# Substitutions in a nanobody against a PASTA domain-containing protein

The target was a PASTA domain-containing protein from Microbacteriaceae.

Target sequence: MGGAVDSGIENLKGTAQKAVEDAAGEALNGAGITTDGTLPASFPAEVPLVPGTTRGGGAGPDGTGWVAQITVSGADQFAVAQRQLEAAGYTASGVDTDAESGFGTFTGAAYRVVLTVSTDSEGQAIATYVVTSV

Starting nanobody, numbered sequentially along the chain: QVQLVQSGGGLVQAGGSLRLSCAASVRYFSFYLMGWYRQAPGKQRELVADINGNGNTNYADSGKGRFTISRDNAKNTVYLQMNRLKPEDTAVYYCHAERLILGGTEAWGQGTQVTVSS

Backbone model:
């Protein structure tokens, strides 16, 4: 029997998880995710990223979608990332946070960013940015 | 919930070939690192090969040069082609899936026996 897995993301609400997966599916359009410690070379430099260690990401073949994943010090880093985006001119909507996770959508002039911070099964917090061209 | 259904094992003579298949019931297969592990009696489960959604592969030394992992993202299926099989390849082979977006969700297939007779 193949196993059902609840580890790693049970602290992120199912609605938010589906929203992030769907946004990433649209952004990457069949491209995959790497965890090799690098961002895709085409990742828009003008999208500010919260401080941390780059885990990896992906880039869609159309040049209009990207994912970046950053290992961060804790779930409280969602608020830091939100303020950083807002200072860069993004408008937040749909923000939902609790002690272990955060989710929100940020719309700027050139890009839309779906942002989540969640804690994996090992207790490590990961910020995930799904970026698409407006 | 991720479900993995394996097929393709069995009994084969040394020097022969087998192809293992594993179908995943997931929405975005390209977000998964897919892999094959094996476990011989009395031994720990060990990696054989894995492959990410972009097709990048990693092989353990024991099967390198003889085993090929591949994936068909349109069919949500990963394969392990095993050539020039040896009796020491005898083990239960397990499909593994790890979701790379949003942090680690993983699943295991049911396992399939591969027996290589000398």
């Amino acid at each position: 029997m193949g196993g059902a897995v609840d580890s790693g993301i049970e602290n992120l609400k199912g609605t938010a998880q589906k929203a992030v997966e769907d946004a990433a599916g649209e952004a990457l359009n069949g491209a995959g995710i790497t965890t090799d410690g690098t961002l895709p070379a085409s990742f828009p430099a003008e999208v500010p990223l919260v401080p941390g260690t780059t885990r990896g990401g992906g880039a869609g073949p159309d040049g209009t979608g990207w994912v970046a994943q950053i290992t961060v010090s804790g779930a409280d880093q969602f608020a830091v990332a939100q303020r950083q985006l807002e200072a860069a001119g993004y408008t937040a909507s749909g923000v939902d946070t609790d002690a272990e996770s955060g989710f929100g959508t940020f719309t700027g002039a050139a890009y839309r960013v779906v942002l989540t911070v969640s804690t994996d099964s090992e207790g490590q917090a990961i910020a995930t940015y799904v970026v698409t061209s407006v | 919930q991720v479900q993995l259904v394996q097929s393709g094992g069995g009994l084969v003579q040394a020097g022969g070939s087998l192809r293992l298949s594993c179908a995943a019931s997931v929405r975005y297969f390209s977000f998964y690192l897919m892999g094959w592990y094996r476990q011989a009696p009395g031994k720990q489960r060990e990696l054989v090969a894995d492959i990410n959604g972009n097709g990048n592969t990693n092989y353990a030394d024991s099967g390198k040069g003889r085993f090929t992992i591949s994936r068909d993202n349109a069919k949500n299926t990963v394969y392990l082609q095993m050539n020039r099989l040896k009796p020491e390849d005898t083990a239960v082979y397990y499909c593994h899936a790890e979701r790379l977006i949003l942090g680690g969700t993983e699943a295991w297939g049911q396992g399939t026996q591969v027996t290589v007779s000398s």

All structures and binding effects described here were computed, and none was measured.

## L100R

Replacing L100 in the binder's CDR3 with arginine weakened predicted binding, so the starting design remained the baseline. Leucine had rested against target I33 and T35, with a backbone hydrogen bond to target R55. Arginine kept the packing and hydrogen-bonded to T35, but the bond to R55 disappeared. A charged side chain may have been a poor neighbour for the nonpolar I33.

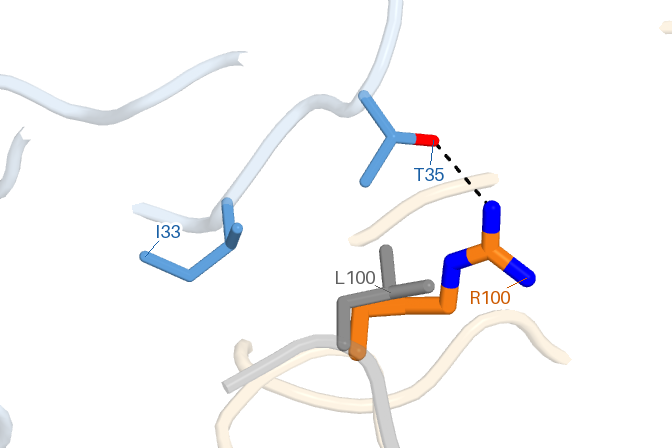
L100R beside target I33 and T35, with the old side chain in gray, the new one in orange and target residues in blue. Here and below, any dashes link polar atoms that lie close in one sampled model; the text follows the consensus of the predictions, so the two can differ.

## F31I

The CDR1 mutant F31I ranked about level with the baseline and was not kept. Phenylalanine had covered target A24, G25, L28 and I33, whereas isoleucine touched E21 and I33. Meanwhile, binder S30 reached target G30 and binder I101 reached target V20, perhaps offsetting the loss of the ring.

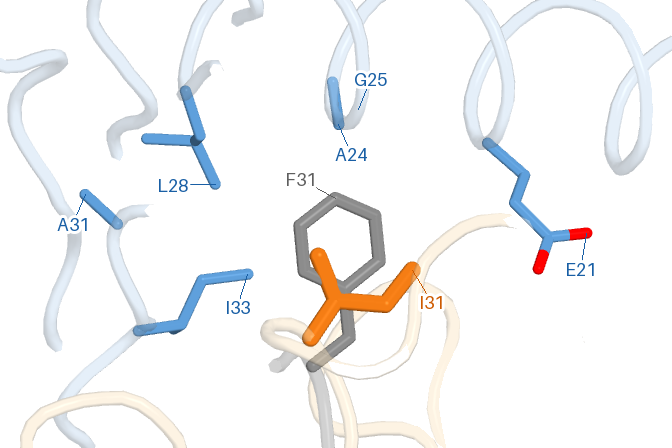
F31I among target E21, A24, G25, L28 and I33.

## R99I

With R99I in CDR3, the modelled interface deteriorated sharply, and the substitution was discarded. Arginine had formed a salt bridge with E21, on a helical stretch of the target. Isoleucine still touched that glutamate but offered neither a charge nor a hydrogen-bonding side chain, which probably left the carboxylate partly covered without a polar partner.

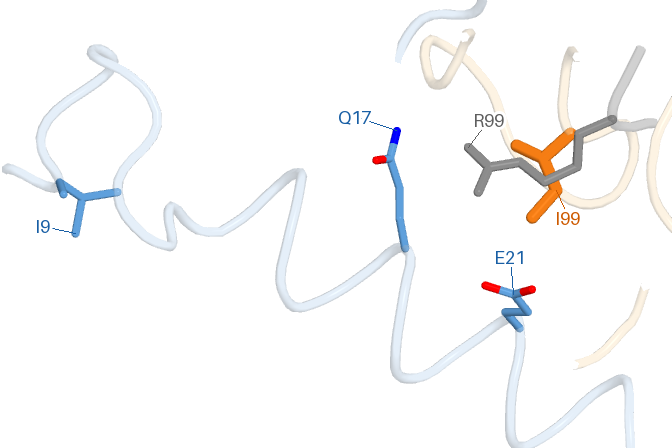
R99I with target I9, Q17 and E21.

## S30G and L100Y

The double mutant S30G and L100Y ranked far worse, leaving the baseline unchanged. Binder S30 had hydrogen-bonded to the backbone of target A31; glycine instead bonded backbone to backbone with target I33. Tyrosine retained leucine's packing against target I33 and T35, but its backbone hydrogen bond went to Q69 in place of R55. Binder N54 also shifted its packing from target G32 to T34. Either glycine's flexibility or tyrosine's bulk could have been costly, and the pair did not separate them.

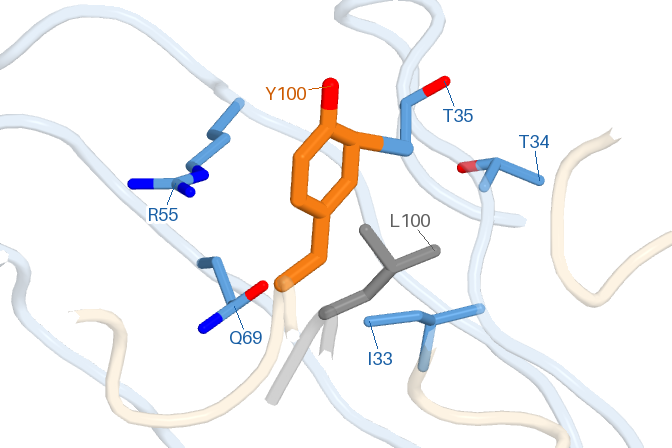
L100Y near target I33, T34, T35, R55 and Q69.

## R99N

R99N strengthened predicted binding and became the new baseline. The salt bridge to target E21 gave way to a hydrogen bond, while binder F31 gained contact with E21 and binder I101 with target A24. Read alongside R99I, this suggested that E21 needed a polar partner, though not necessarily a charged one. The shorter asparagine may have met that need while letting nearby nonpolar side chains settle closer.

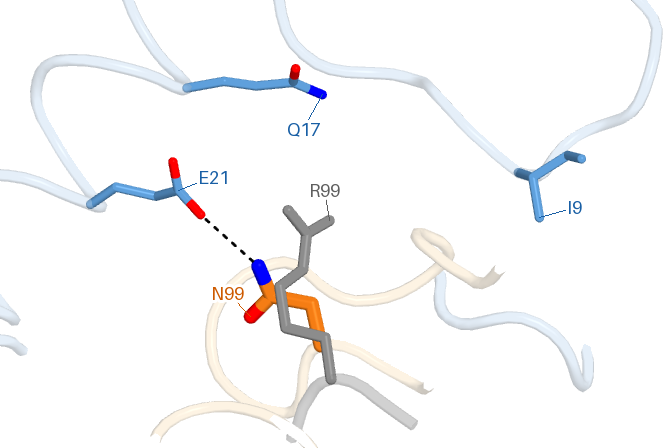
R99N with target I9, Q17 and E21.

## G103K

Predicted binding was essentially unchanged by G103K in CDR3, and glycine stayed. It had only grazed target S118, T119 and D120. Lysine extended to target I126 but also brought its positive charge near target R55, so repulsion may have cancelled the benefit of added packing.

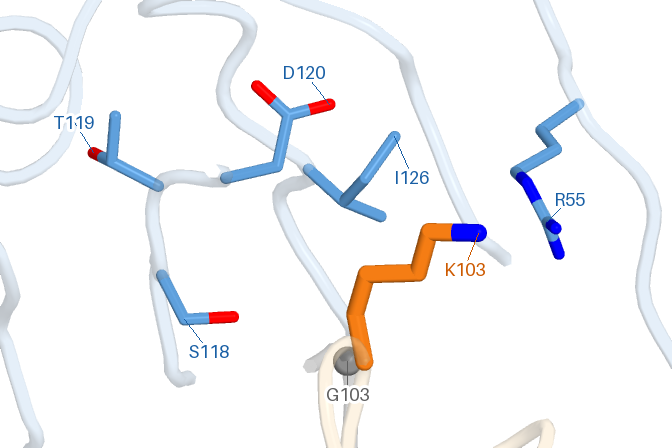
G103K beside target R55, S118, T119, D120 and I126.

## F31L and G104L

Together, F31L and G104L improved the modelled interface, and both joined R99N in the baseline. At binder position 31, leucine kept the contacts with target A24 and G25, gave up E21 and L28, and picked up I33. At position 104, glycine's backbone hydrogen bond to target T119 was exchanged for leucine packing along T119, D120 and S121. Binder S30 also met target G30, and binder I101 met target V20. Broader packing plausibly helped, but neither substitution could be credited alone.

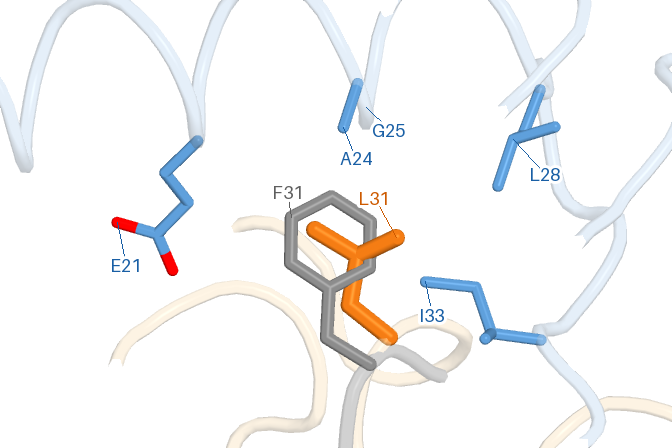
F31L among target E21, A24, G25, L28 and I33.

## L102S

The CDR3 mutant L102S ranked worse and was dropped. Leucine had lain against target Q17 and E21; serine touched both and hydrogen-bonded to them as well. However, binder N99 traded its hydrogen bond to E21 for simple packing, and binder Y28 lost both its contact with E21 and its hydrogen bond to target D22. The new polar interactions apparently came at the expense of existing ones, a reason to look beyond the substituted residue when judging a mutant.

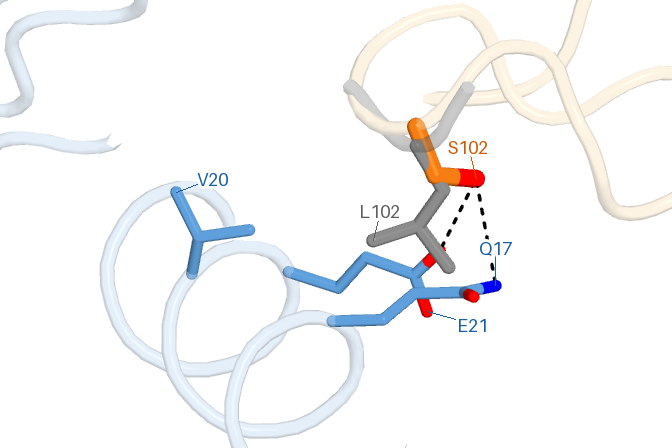
L102S facing target Q17, V20 and E21.

## N52F

Predicted binding became weaker with N52F in CDR2, so asparagine was retained. It had made only glancing contact with target I33 and T34, whereas phenylalanine pressed against T34 and T35. In exchange, binder N54 lost its packing and hydrogen bond with target G32, and binder L104 lost contact with target S121. The ring may have disturbed an arrangement worth more than the surface it added.

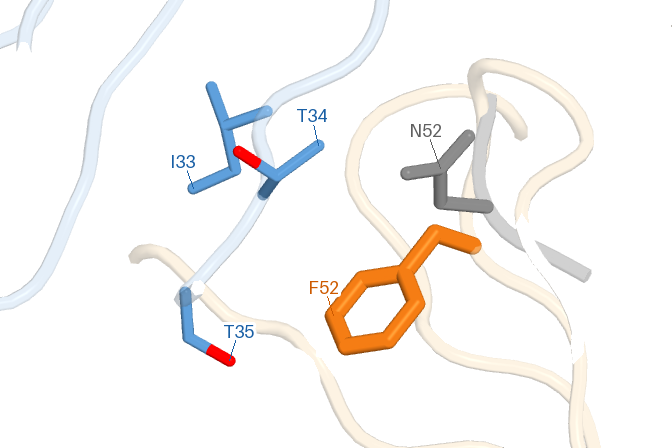
N52F next to target I33, T34 and T35.

## Y28S and L31F

Combining Y28S with the reversion L31F made predicted binding far weaker, and neither was carried forward. Binder Y28 had lain across target E21, D22 and G25 and hydrogen-bonded to D22; serine made no lasting contact. The restored F31 regained target E21 and L28 but left I33, while binder I101 lost target V20 and binder L104 lost target S121. Since earlier baselines had accommodated F31, removal of the tyrosine was the likelier cause, although Y28S was not examined alone.

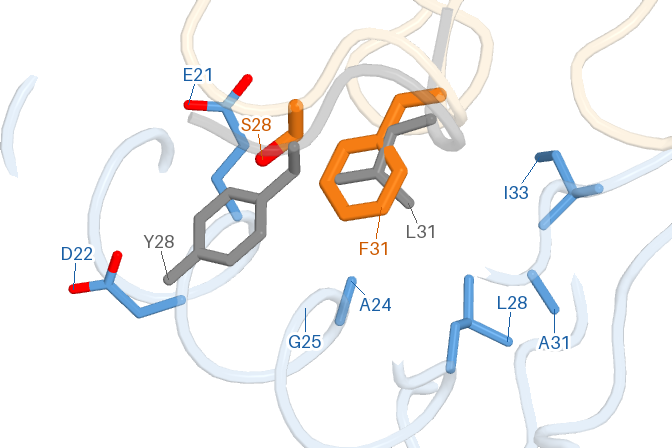
Y28S and L31F with target E21, D22, A24, G25, L28 and I33.

## L102A

The modelled interface deteriorated with L102A, and the baseline stood. Alanine still touched target Q17 but no longer reached E21, and binder L104 lost its packing against target D120 and S121. As with serine, a small side chain seemed unable to fill this site and support the surrounding contacts.

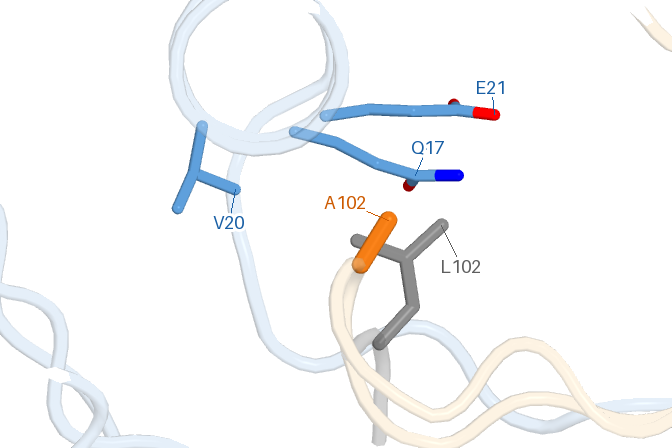
L102A facing target Q17, V20 and E21.

## Y28W

Y28W made no appreciable difference to the ranking and was not adopted. Tryptophan reproduced tyrosine's contacts with target E21, D22 and G25, including the hydrogen bond to D22, and also reached E26. Either aromatic side chain, each with a hydrogen-bond donor, appeared adequate here, and the extra reach brought no evident benefit.

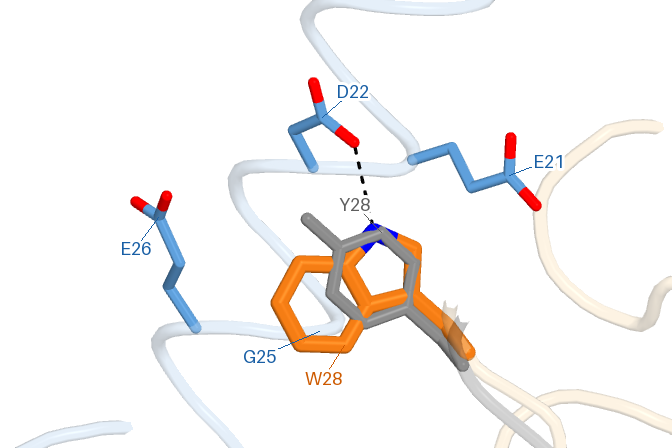
Y28W against target E21, D22, G25 and E26.

## G103L

The G103L mutant ranked better and took over as the baseline. Where glycine had skimmed the target strand at S118, T119 and D120, leucine settled against T119, D120 and I126. Lysine had also reached I126, in an earlier baseline, without a net gain. Leucine probably did better because it filled the space without placing a positive charge near target R55.

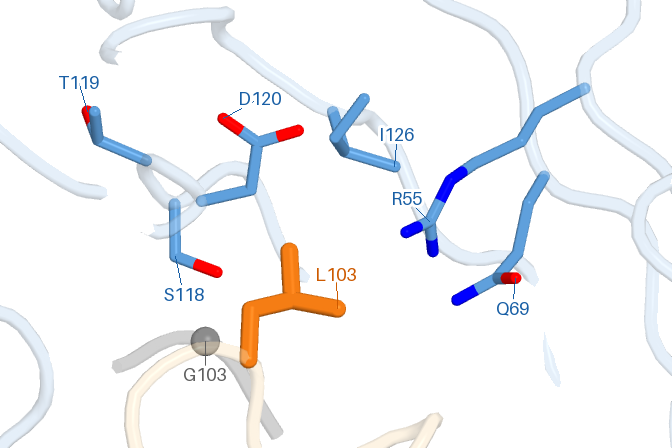
G103L beside target R55, Q69, S118, T119, D120 and I126.

## E98L

E98L in CDR3 left predicted binding much as it was and was set aside. Glutamate had only brushed target R55, and leucine found no consistent partner. Binder L103 and L104 gained backbone hydrogen bonds to target E10, against which L104 also packed. The contacts did not explain why these additions brought no gain.

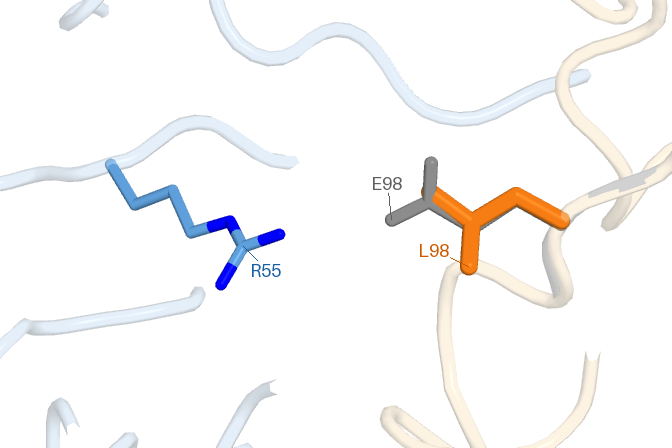
E98L near target R55.

## E98W

E98W also ranked on a par with the baseline, which kept its glutamate. Despite its size, tryptophan made the same marginal contact with target R55. Similar results for acidic, aliphatic and aromatic side chains suggested that binder position 98 contributed little to the interface.

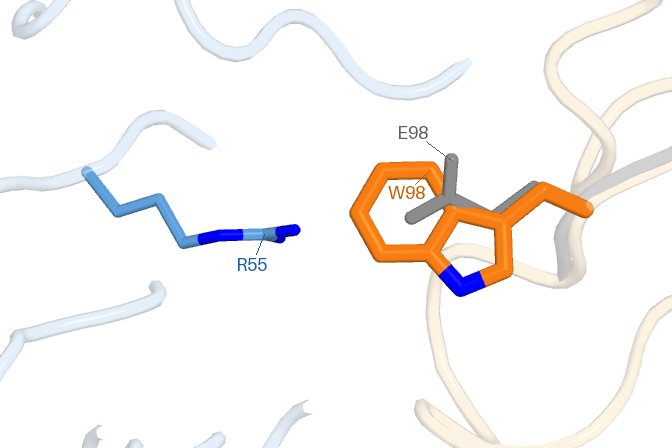
E98W near target R55.

## L31K

L31K ranked far worse and was rejected. Leucine had occupied an uncharged patch formed by target A24, G25 and I33. The mutant could not be placed reliably on the target, so there were no new contacts to interpret. A likely explanation was the cost of stripping water from lysine's charge at a site suited to nonpolar side chains.

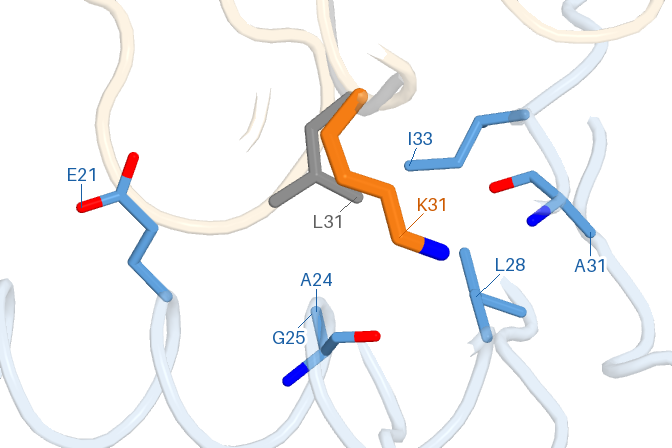
L31K overlaid on the baseline's pose, with target E21, A24, G25, L28 and I33.

## L102V

The modelled interface was about as good with L102V, and leucine remained in place. Valine preserved the packing against target Q17 and E21, although binder L31 lost contact with target I33. Set against serine and alanine, this suggested that position 102 needed some nonpolar bulk, and that valine supplied enough.

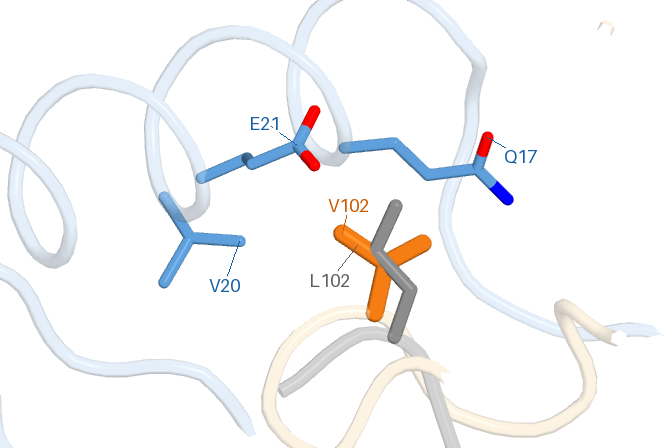
L102V facing target Q17, V20 and E21.

## The final design: F31L, R99N, G103L and G104L

The best design overall carried F31L, R99N, G103L and G104L. It ranked far better than the starting nanobody, and its interface was predicted with confidence.

Final sequence: QVQLVQSGGGLVQAGGSLRLSCAASVRYFSLYLMGWYRQAPGKQRELVADINGNGNTNYADSGKGRFTISRDNAKNTVYLQMNRLKPEDTAVYYCHAENLILLLTEAWGQGTQVTVSS

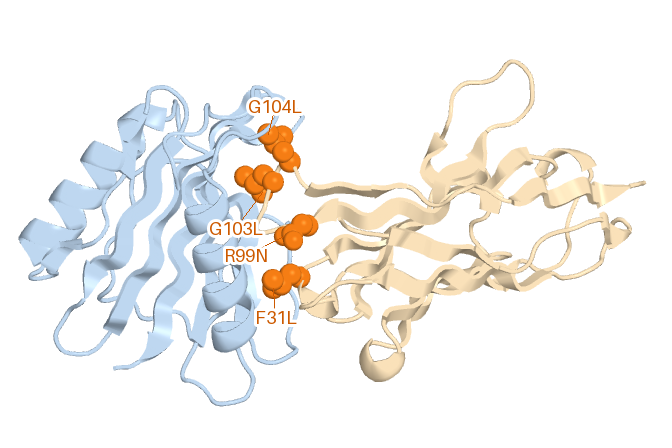
The whole final complex, with the target in pale blue, the binder in pale orange and the side chains that differ from the start as orange spheres.

## What the predictions favored

Along the target's helical surface, the predictions favored nonpolar packing combined with polar partners for the acidic residues. Binder position 28 suited an aromatic side chain able to hydrogen-bond to target D22, which also formed a salt bridge with binder R27. Position 99 did best with asparagine, a short hydrogen-bond donor to target E21. Position 31 suited a hydrophobic residue over target A24, G25 and I33, and position 102 suited leucine or valine against target Q17 and E21.

Toward the target's strands and loops, aliphatic CDR3 residues carried the interface. Leucine at 103 helped on its own, while leucine at 104 was assessed only together with F31L. Binder L100 lay against target I33 and T35, and binder I101 bridged target V20, A24, I33 and V67. Binder S30 and N54 hydrogen-bonded to the target backbone at A31 and G32. Binder R27, N54 and I101 were never substituted, so their roles rested on contacts alone.

The predictions disfavored lysine at binder position 31, arginine at 100, isoleucine at 99, small side chains at 102 and phenylalanine at 52, as well as the pairs S30G with L100Y and Y28S with L31F. Overall, they favored filling open space with uncharged side chains while preserving polar contacts to target E21, D22 and the loop backbone.